User: The target is the DUF3781 domain-containing protein from Ruminococcus.

Target sequence: MKDNIELLKHIDELHTTDMGELRIARNTGCAPANAVEFCREIITDCDAVITRRGKNFYALCGGIEITVNASSFTIITAHKHRENIDN

Starting nanobody, numbered sequentially along the chain: QVQLQESGGGLVQAGGSLRLSCAAAGRLSSRGSVGWFRQAPGKEREFVGTMMLKSGVAYYADSVKGRFIISRDNAKNTVYLQMNSLKPEDTAVYYCAAAEKFDTRESAYQYWGQGTQVTVSS

Predicted complex (target, then binder):
Amino acid sequence: MKDNIELLKHIDELHTTDMGELRIARNTGCAPANAVEFCREIITDCDAVITRRGKNFYALCGGIEITVNASSFTIITAHKHRENIDN
Amino acid sequence: QVQLQESGGGLVQAGGSLRLSCAAAGRLSSRGSVGWFRQAPGKEREFVGTMMLKSGVAYYADSVKGRFIISRDNAKNTVYLQMNSLKPEDTAVYYCAAAEKFDTRESAYQYWGQGTQVTVSS
Repeated sequence: MKDNIELLKHIDELHTTDMGELRIARNTGCAPANAVEFCREIITDCDAVITRRGKNFYALCGGIEITVNASSFTIITAHKHRENIDN
Repeated sequence: QVQLQESGGGLVQAGGSLRLSCAAAGRLSSRGSVGWFRQAPGKEREFVGTMMLKSGVAYYADSVKGRFIISRDNAKNTVYLQMNSLKPEDTAVYYCAAAEKFDTRESAYQYWGQGTQVTVSS
């Protein structure tokens, strides 16, 4: 509940780096220019489950996980979520 | 209720291109998605890609990204699948489907078209 509110309060601050755009595009197939909008829509409109672990928010919906730095609101990555990855 | 109708399938040589259309009748959820799935003979139906209707941004399966492009018309009642650099392994029945939110899993898609055959010859 609190994690949803905190991330959503800063939704317009979401951004990523040039390298982040390329990484997200590679992982998702979207155009690099769409990377931030793809992630914003997952976070806001997909009924995502948002948690904070350490320095990052993790938003999960539809089989996609999005990682956002909680201090800068930089999108670090977006990728297909794998339930059994425990490393 | 939403009705979906695919068209544009056919026979094409490897390396070629083909564009499929998915005409939607009825009211799609504004937070929903319209996507494409395909089923090759003897295989399970697999996710190809989906477009989020609010933004128009699409997400693609690894096997097709960089080659396939999902788009839509200005009236937002037809979604297209542009298939480029086609390979024999792209041969399948292609289905369009609609869901009430973004999802890559076919179980989340409530409305389905009847399918259109795409055959890629070597």

Reply: All structures and binding changes discussed here are computational predictions, not experimental observations.

User: Is the F102K variant worth pursuing for binding?

Reply: No, it is predicted to bind worse. F102, in the binder's CDR3, rests against the target's F38, I42, C46, G62 and I64. Lysine replaces its ring with a charged chain, plausibly a poor trade on this largely hydrophobic patch, and the model cannot place the variant reliably. The starting design remains the parent.

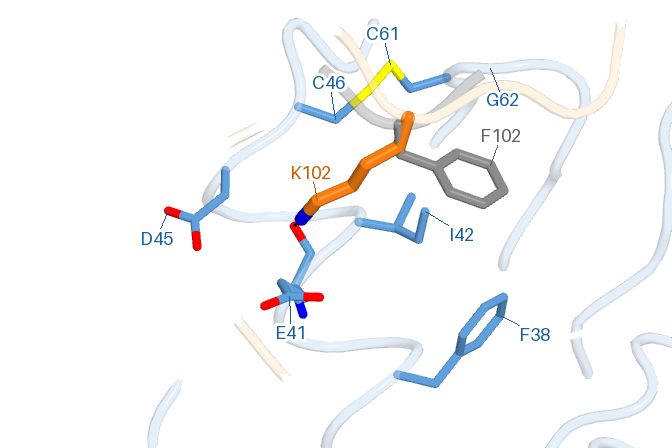
F102K near the target's F38, I42 and C46, with the old side chain gray, the new one orange and target residues blue. Only one of the repeated predictions is pictured each time, with dashes for its possible hydrogen bonds; the description keeps to bonds found in a majority of the models.

User: Where does a variant with V57D and Y59E stand relative to the parent?

Reply: Behind it in predicted binding, with an uncertain pose. In CDR2, V57 touches the target's N34 and F38, and Y59 touches its T28, F38 and I64. Acids probably suit the surroundings of F38 poorly, though neither swap can be blamed individually.

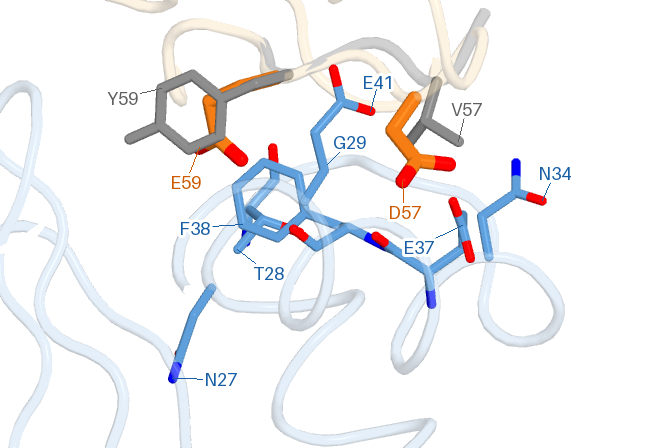
V57D and Y59E laid onto the parent's pose, near the target's T28, N34 and F38.

User: Should I expect E106P to leave binding intact, or change it?

Reply: Expect it to stay intact. Neither glutamate nor proline makes a lasting target contact from this CDR3 position. A tie leaves the parent in place.

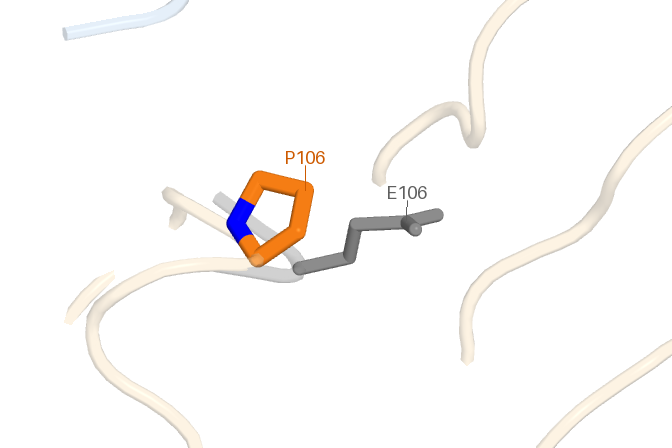
E106P, with no target residue near enough to draw.

User: Would A58V likely compromise the binder's hold?

Reply: Unlikely; the predicted hold stays about the same. This CDR2 residue only grazes the target's C30 as either alanine or valine. The binder's M52 picks up the target's I42, to no evident benefit.

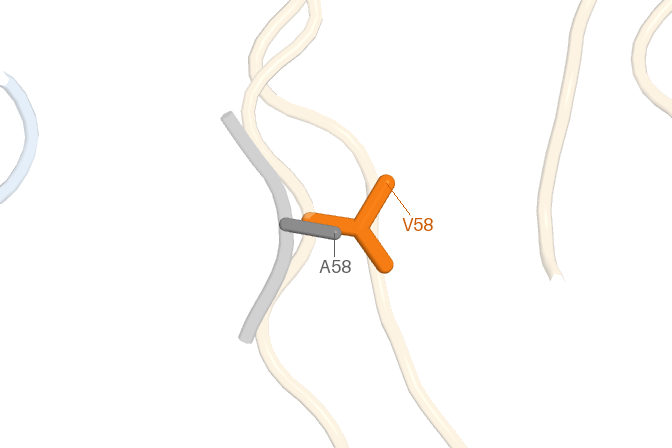
A58V, with no target residue within drawing range.

User: Is K101R with F102Y worth pursuing?

Reply: No, the model predicts weaker binding and finds no dependable arrangement. The parent's K101, in CDR3, only skims the target's C46 and D47. Tyrosine adds a hydroxyl to the ring at 102, which the hydrophobic patch may resist, but the two effects aren't separated.

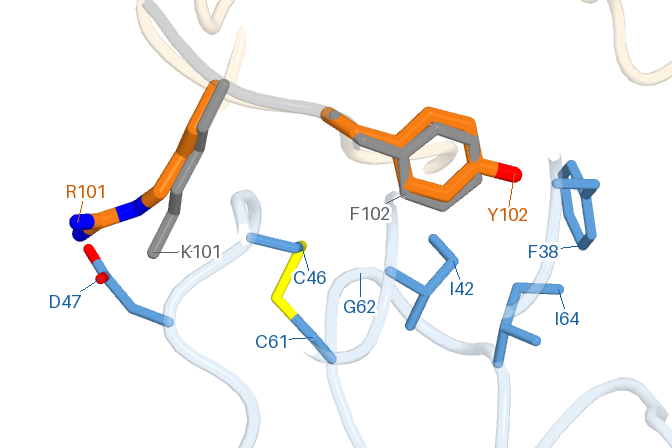
K101R and F102Y beside the target's F38, I42, C46 and D47.

User: Where does D103S stand against the parent?

Reply: Behind, according to the prediction. D103 in CDR3 lies against the target's G62, and with the smaller, neutral serine the binding mode becomes uncertain. That modest contact doesn't readily explain the loss.

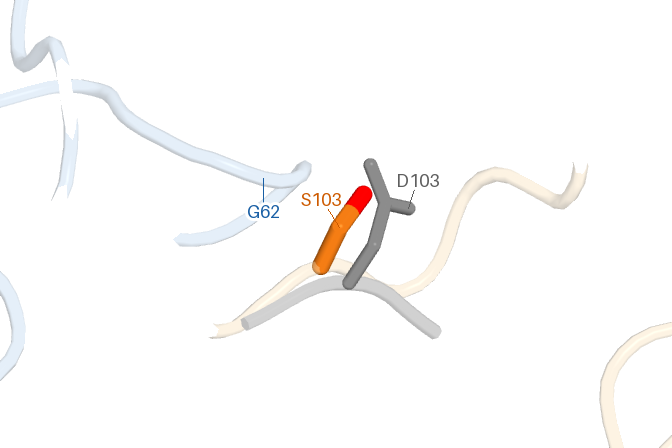
D103S next to the target's G62.

User: Should I expect A58T plus F102Y to change binding?

Reply: Yes, the predicted change is for the worse, again without a trustworthy pose. The binder's A58 is peripheral, whereas its F102 has extensive contacts. Both variants containing F102Y fall behind, which casts suspicion on the hydroxyl, although that swap is never tested alone.

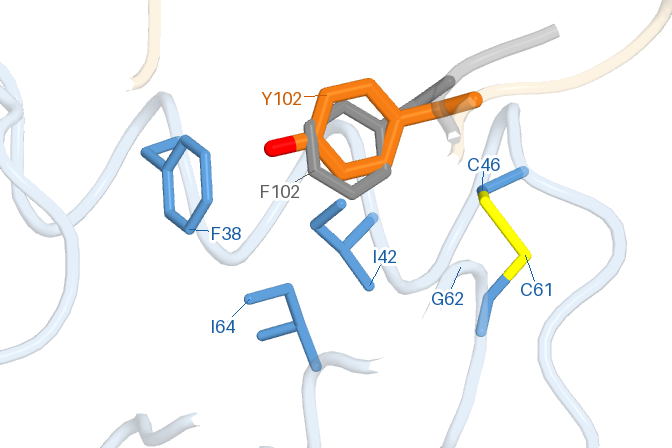
F102Y among the target's F38, I42, C46 and I64.

User: Would D103E loosen the binder's grip?

Reply: Unlikely; computed binding is about the same. Glutamate keeps the charge on a longer chain and touches the target's G62 more lightly, while the binder's K101 settles against the target's C46.

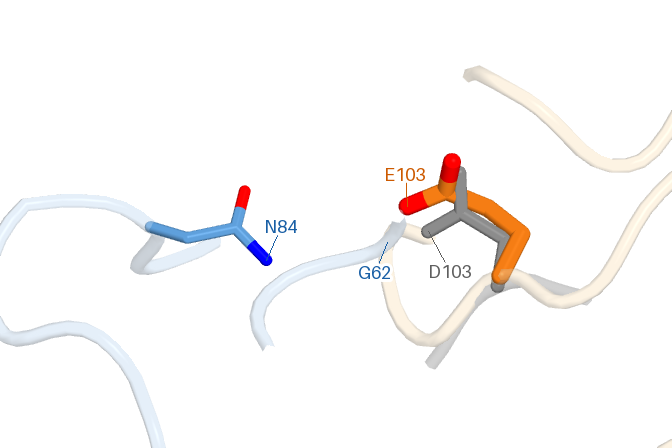
D103E with the target's G62 and N84.

User: Is the variant combining K54R and A99K worth pursuing?

Reply: No, it is expected to bind worse, and its placement is unclear. K54 in CDR2 forms a salt bridge with the target's D45, while A99 in CDR3 has no consistent target contact. Arginine might alter the bridge's geometry, or lysine might disturb the loop; either could be responsible.

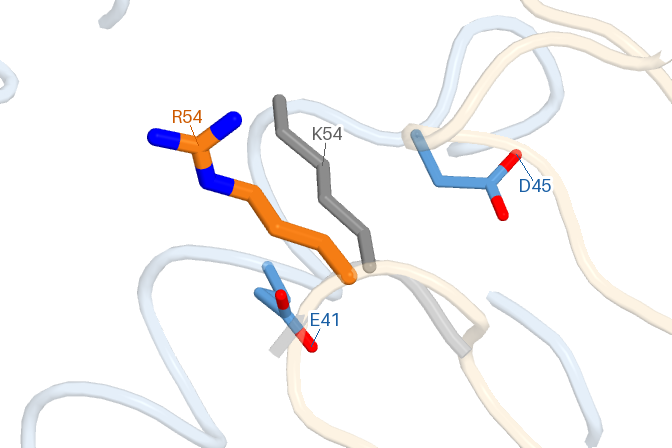
K54R near the target's E41 and D45.

User: Where does M52F with D103E stand?

Reply: Level with the parent in predicted binding. M52 in CDR2 lies against the target's F38 and E41, and phenylalanine keeps these while reaching I42. The binder's E103 still meets the target's G62. There seems to be room for a ring at 52, but no clear reward.

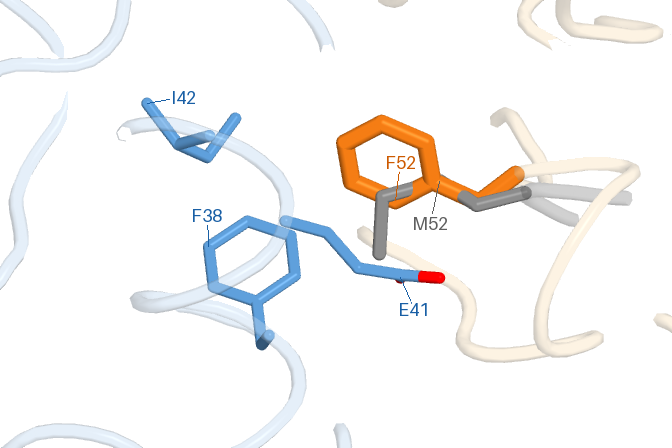
M52F alongside the target's F38, E41 and I42.

User: Should I expect T104I to leave binding intact, or change it?

Reply: Change it, greatly for the better in the prediction. T104 in CDR3 hydrogen-bonds to the backbone of the target's G62. Isoleucine bonds to G62 through its own backbone and also nestles against the target's G63, I64 and K80, while the binder's K65 gains contact with the target's T28. The larger nonpolar side chain probably covers surface that threonine leaves open. This variant becomes the parent.

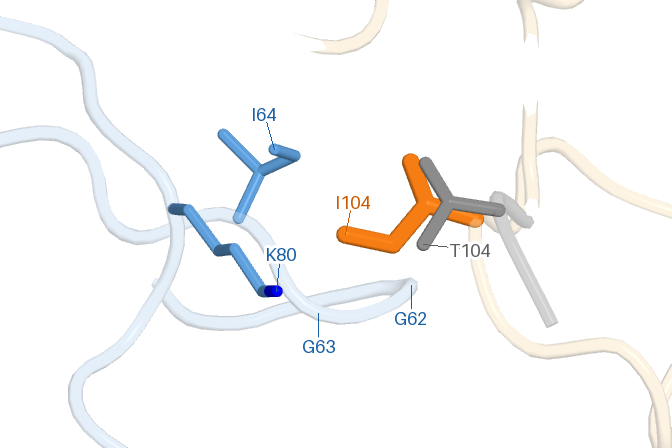
T104I beside the target's G62, G63, I64 and K80.

User: Would I104F compromise the hold?

Reply: Yes, the predicted hold is far weaker, and the complex can't be modelled with confidence. Phenylalanine is hydrophobic too, but its broad, rigid ring probably doesn't fit where isoleucine meets the target's G63, I64 and K80. I104 stays.

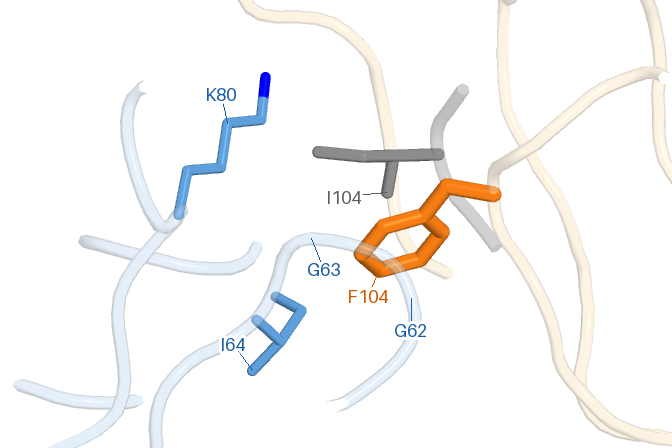
I104F with the target's G62, G63, I64 and K80.

User: Is S33V together with R105N worth pursuing?

Reply: Yes, it is predicted to bind better, and both swaps enter the parent. Position 33 in CDR1 has no stable target contact either way, and 105 in CDR3 only brushes the target's G62 and G63 before and after. The contacts don't explain the gain, and neither swap can be credited alone.

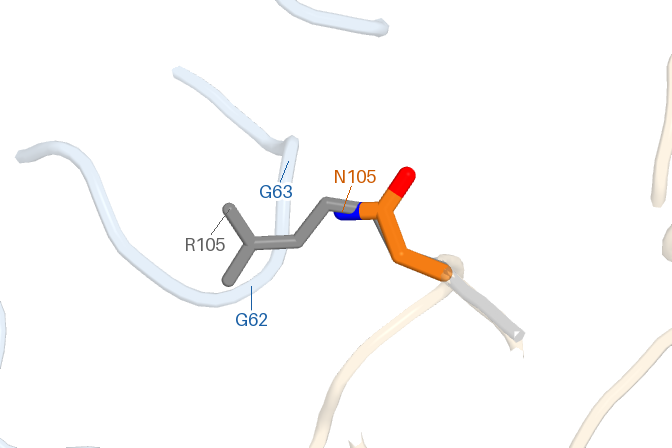
R105N near the target's G62 and G63.

User: Where does Y59Q stand relative to this parent?

Reply: Behind it, as modelled. Glutamine keeps the target's F38 but exchanges T28 and I64 for G29 and C30. The binder's framework shifts too: Y60 moves its backbone hydrogen bond from the target's T28 to G29, and K65 bonds to the target's A25 in place of N27. A polar amide probably covers this surface less well than tyrosine's ring.

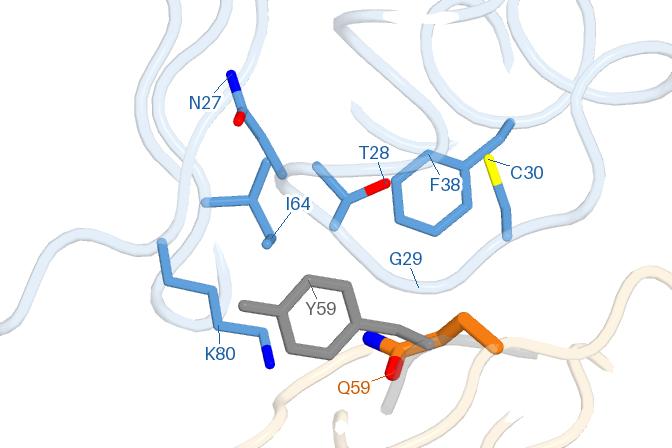
Y59Q near the target's T28, G29, C30, F38 and I64.

User: Should I expect V57I to alter binding?

Reply: Yes, expect an improvement. Isoleucine touches the same target residues as the parent's valine, N34, E37 and F38, while the binder's S55 loses contact with E37. The extra carbon may fill the space against this helix more snugly. I57 is carried forward.

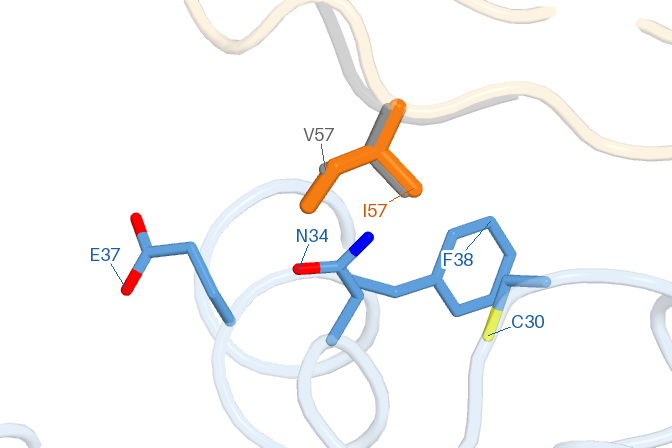
V57I against the target's N34, E37 and F38.

User: Would F102K compromise the hold of the current parent?

Reply: Unlikely; this time the predicted hold is about the same. Lysine gives up the target's F38, G62 and I64, keeps I42 and C46, and forms salt bridges with E41 and D45. Elsewhere, the binder's Y60 and D62 engage the target's K80, while its K65 loses N27 and T28 and its I104 loses I64. The new charge pairs may offset the missing ring now that the parent has stronger predicted binding to build on. F102 stays.

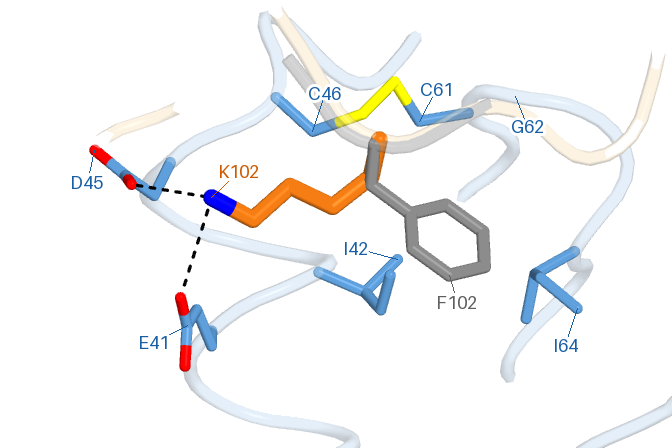
F102K near the target's E41, I42, D45 and C46.

User: Is the I57F variant worth pursuing?

Reply: No, predicted binding drops. The ring still meets the target's N34, E37 and F38, but the binder's F102 loses F38, even as its M52 gains I42. Too much bulk at 57 may unsettle the shared fit around F38.

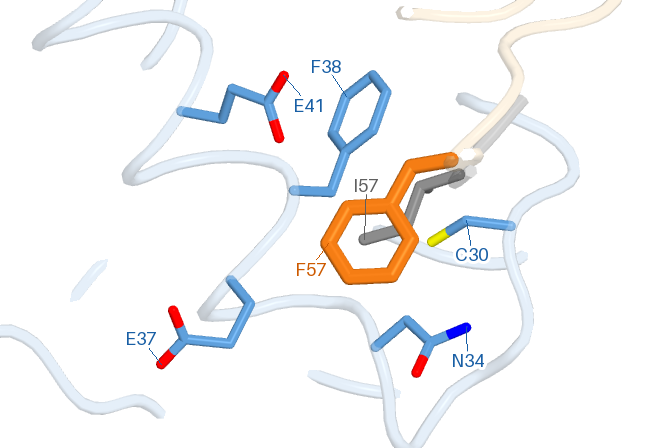
I57F beside the target's N34, E37 and F38.

User: Where does Y59I stand?

Reply: Level with the parent in the prediction. Isoleucine keeps the target's T28 and F38 and trades I64 for C30. As with the latest F102K variant, the binder's Y60 and D62 gain the target's K80, while its K65 and I104 shed contacts. Given the glutamine result, nonpolar surface seems to matter more here than aromaticity. Y59 is retained.

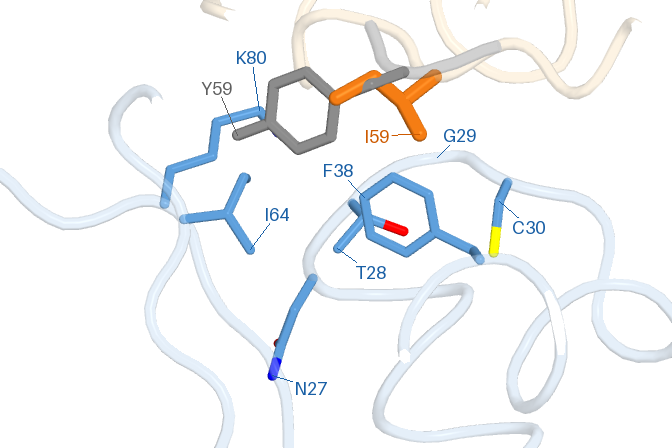
Y59I near the target's T28, C30, F38 and I64.

User: Should I expect D103T to leave binding intact, or change it?

Reply: Leave it intact, by the prediction. Threonine rests on the target's G62 just as aspartate does, so a negative charge appears unnecessary in this parent. The earlier loss with serine remains unexplained, and D103 stays.

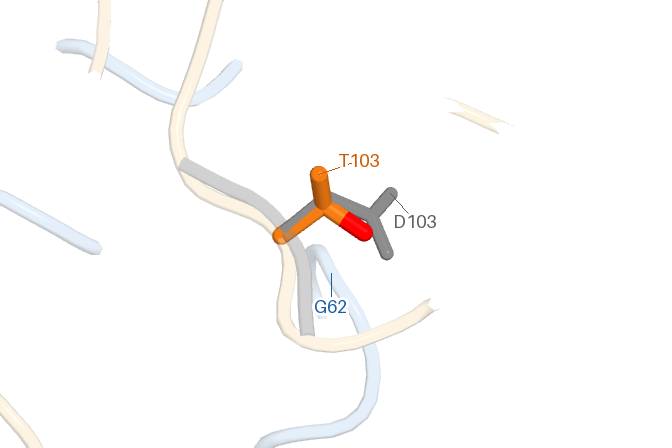
D103T next to the target's G62.

User: Which design is best overall?

Reply: The one carrying S33V, V57I, T104I and R105N. Its predicted binding is far better than the starting design's, and its interface is modelled with confidence.

Final sequence: QVQLQESGGGLVQAGGSLRLSCAAAGRLSSRGVVGWFRQAPGKEREFVGTMMLKSGIAYYADSVKGRFIISRDNAKNTVYLQMNSLKPEDTAVYYCAAAEKFDINESAYQYWGQGTQVTVSS

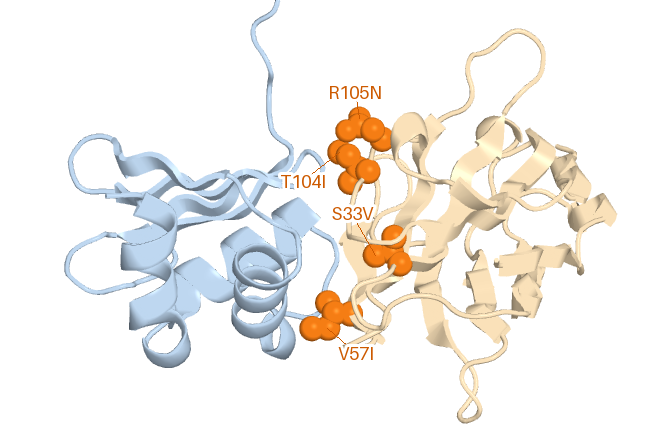
The final complex, with the target pale blue, the binder pale orange and side chains that differ from the start as orange spheres.

User: What does this target want from a binder?

Reply: The predictions favor well-fitted nonpolar side chains around the target's F38, I42 and I64. Isoleucine at binder position 104 brings the largest gain, covering the target's G63, I64 and K80, and isoleucine also suits 57. Position 59 takes tyrosine or isoleucine, and 52 methionine or phenylalanine. Phenylalanine is the dependable choice at 102, where lysine only ties, and only in the improved parent. V33 and N105 help as a pair, for unclear reasons.

Polar contacts surround this core, though most are not tested individually. The binder's K54 pairs with the target's D45, its R31 and K101 with D47, and its S55 with E41, while framework residues Y60 and K65 hold the target's backbone from R26 to T28.

The predictions argue against phenylalanine at 57 or 104, glutamine at 59 and serine at 103. They also disfavor acids at both 57 and 59, K54R with A99K and, tentatively, tyrosine at 102.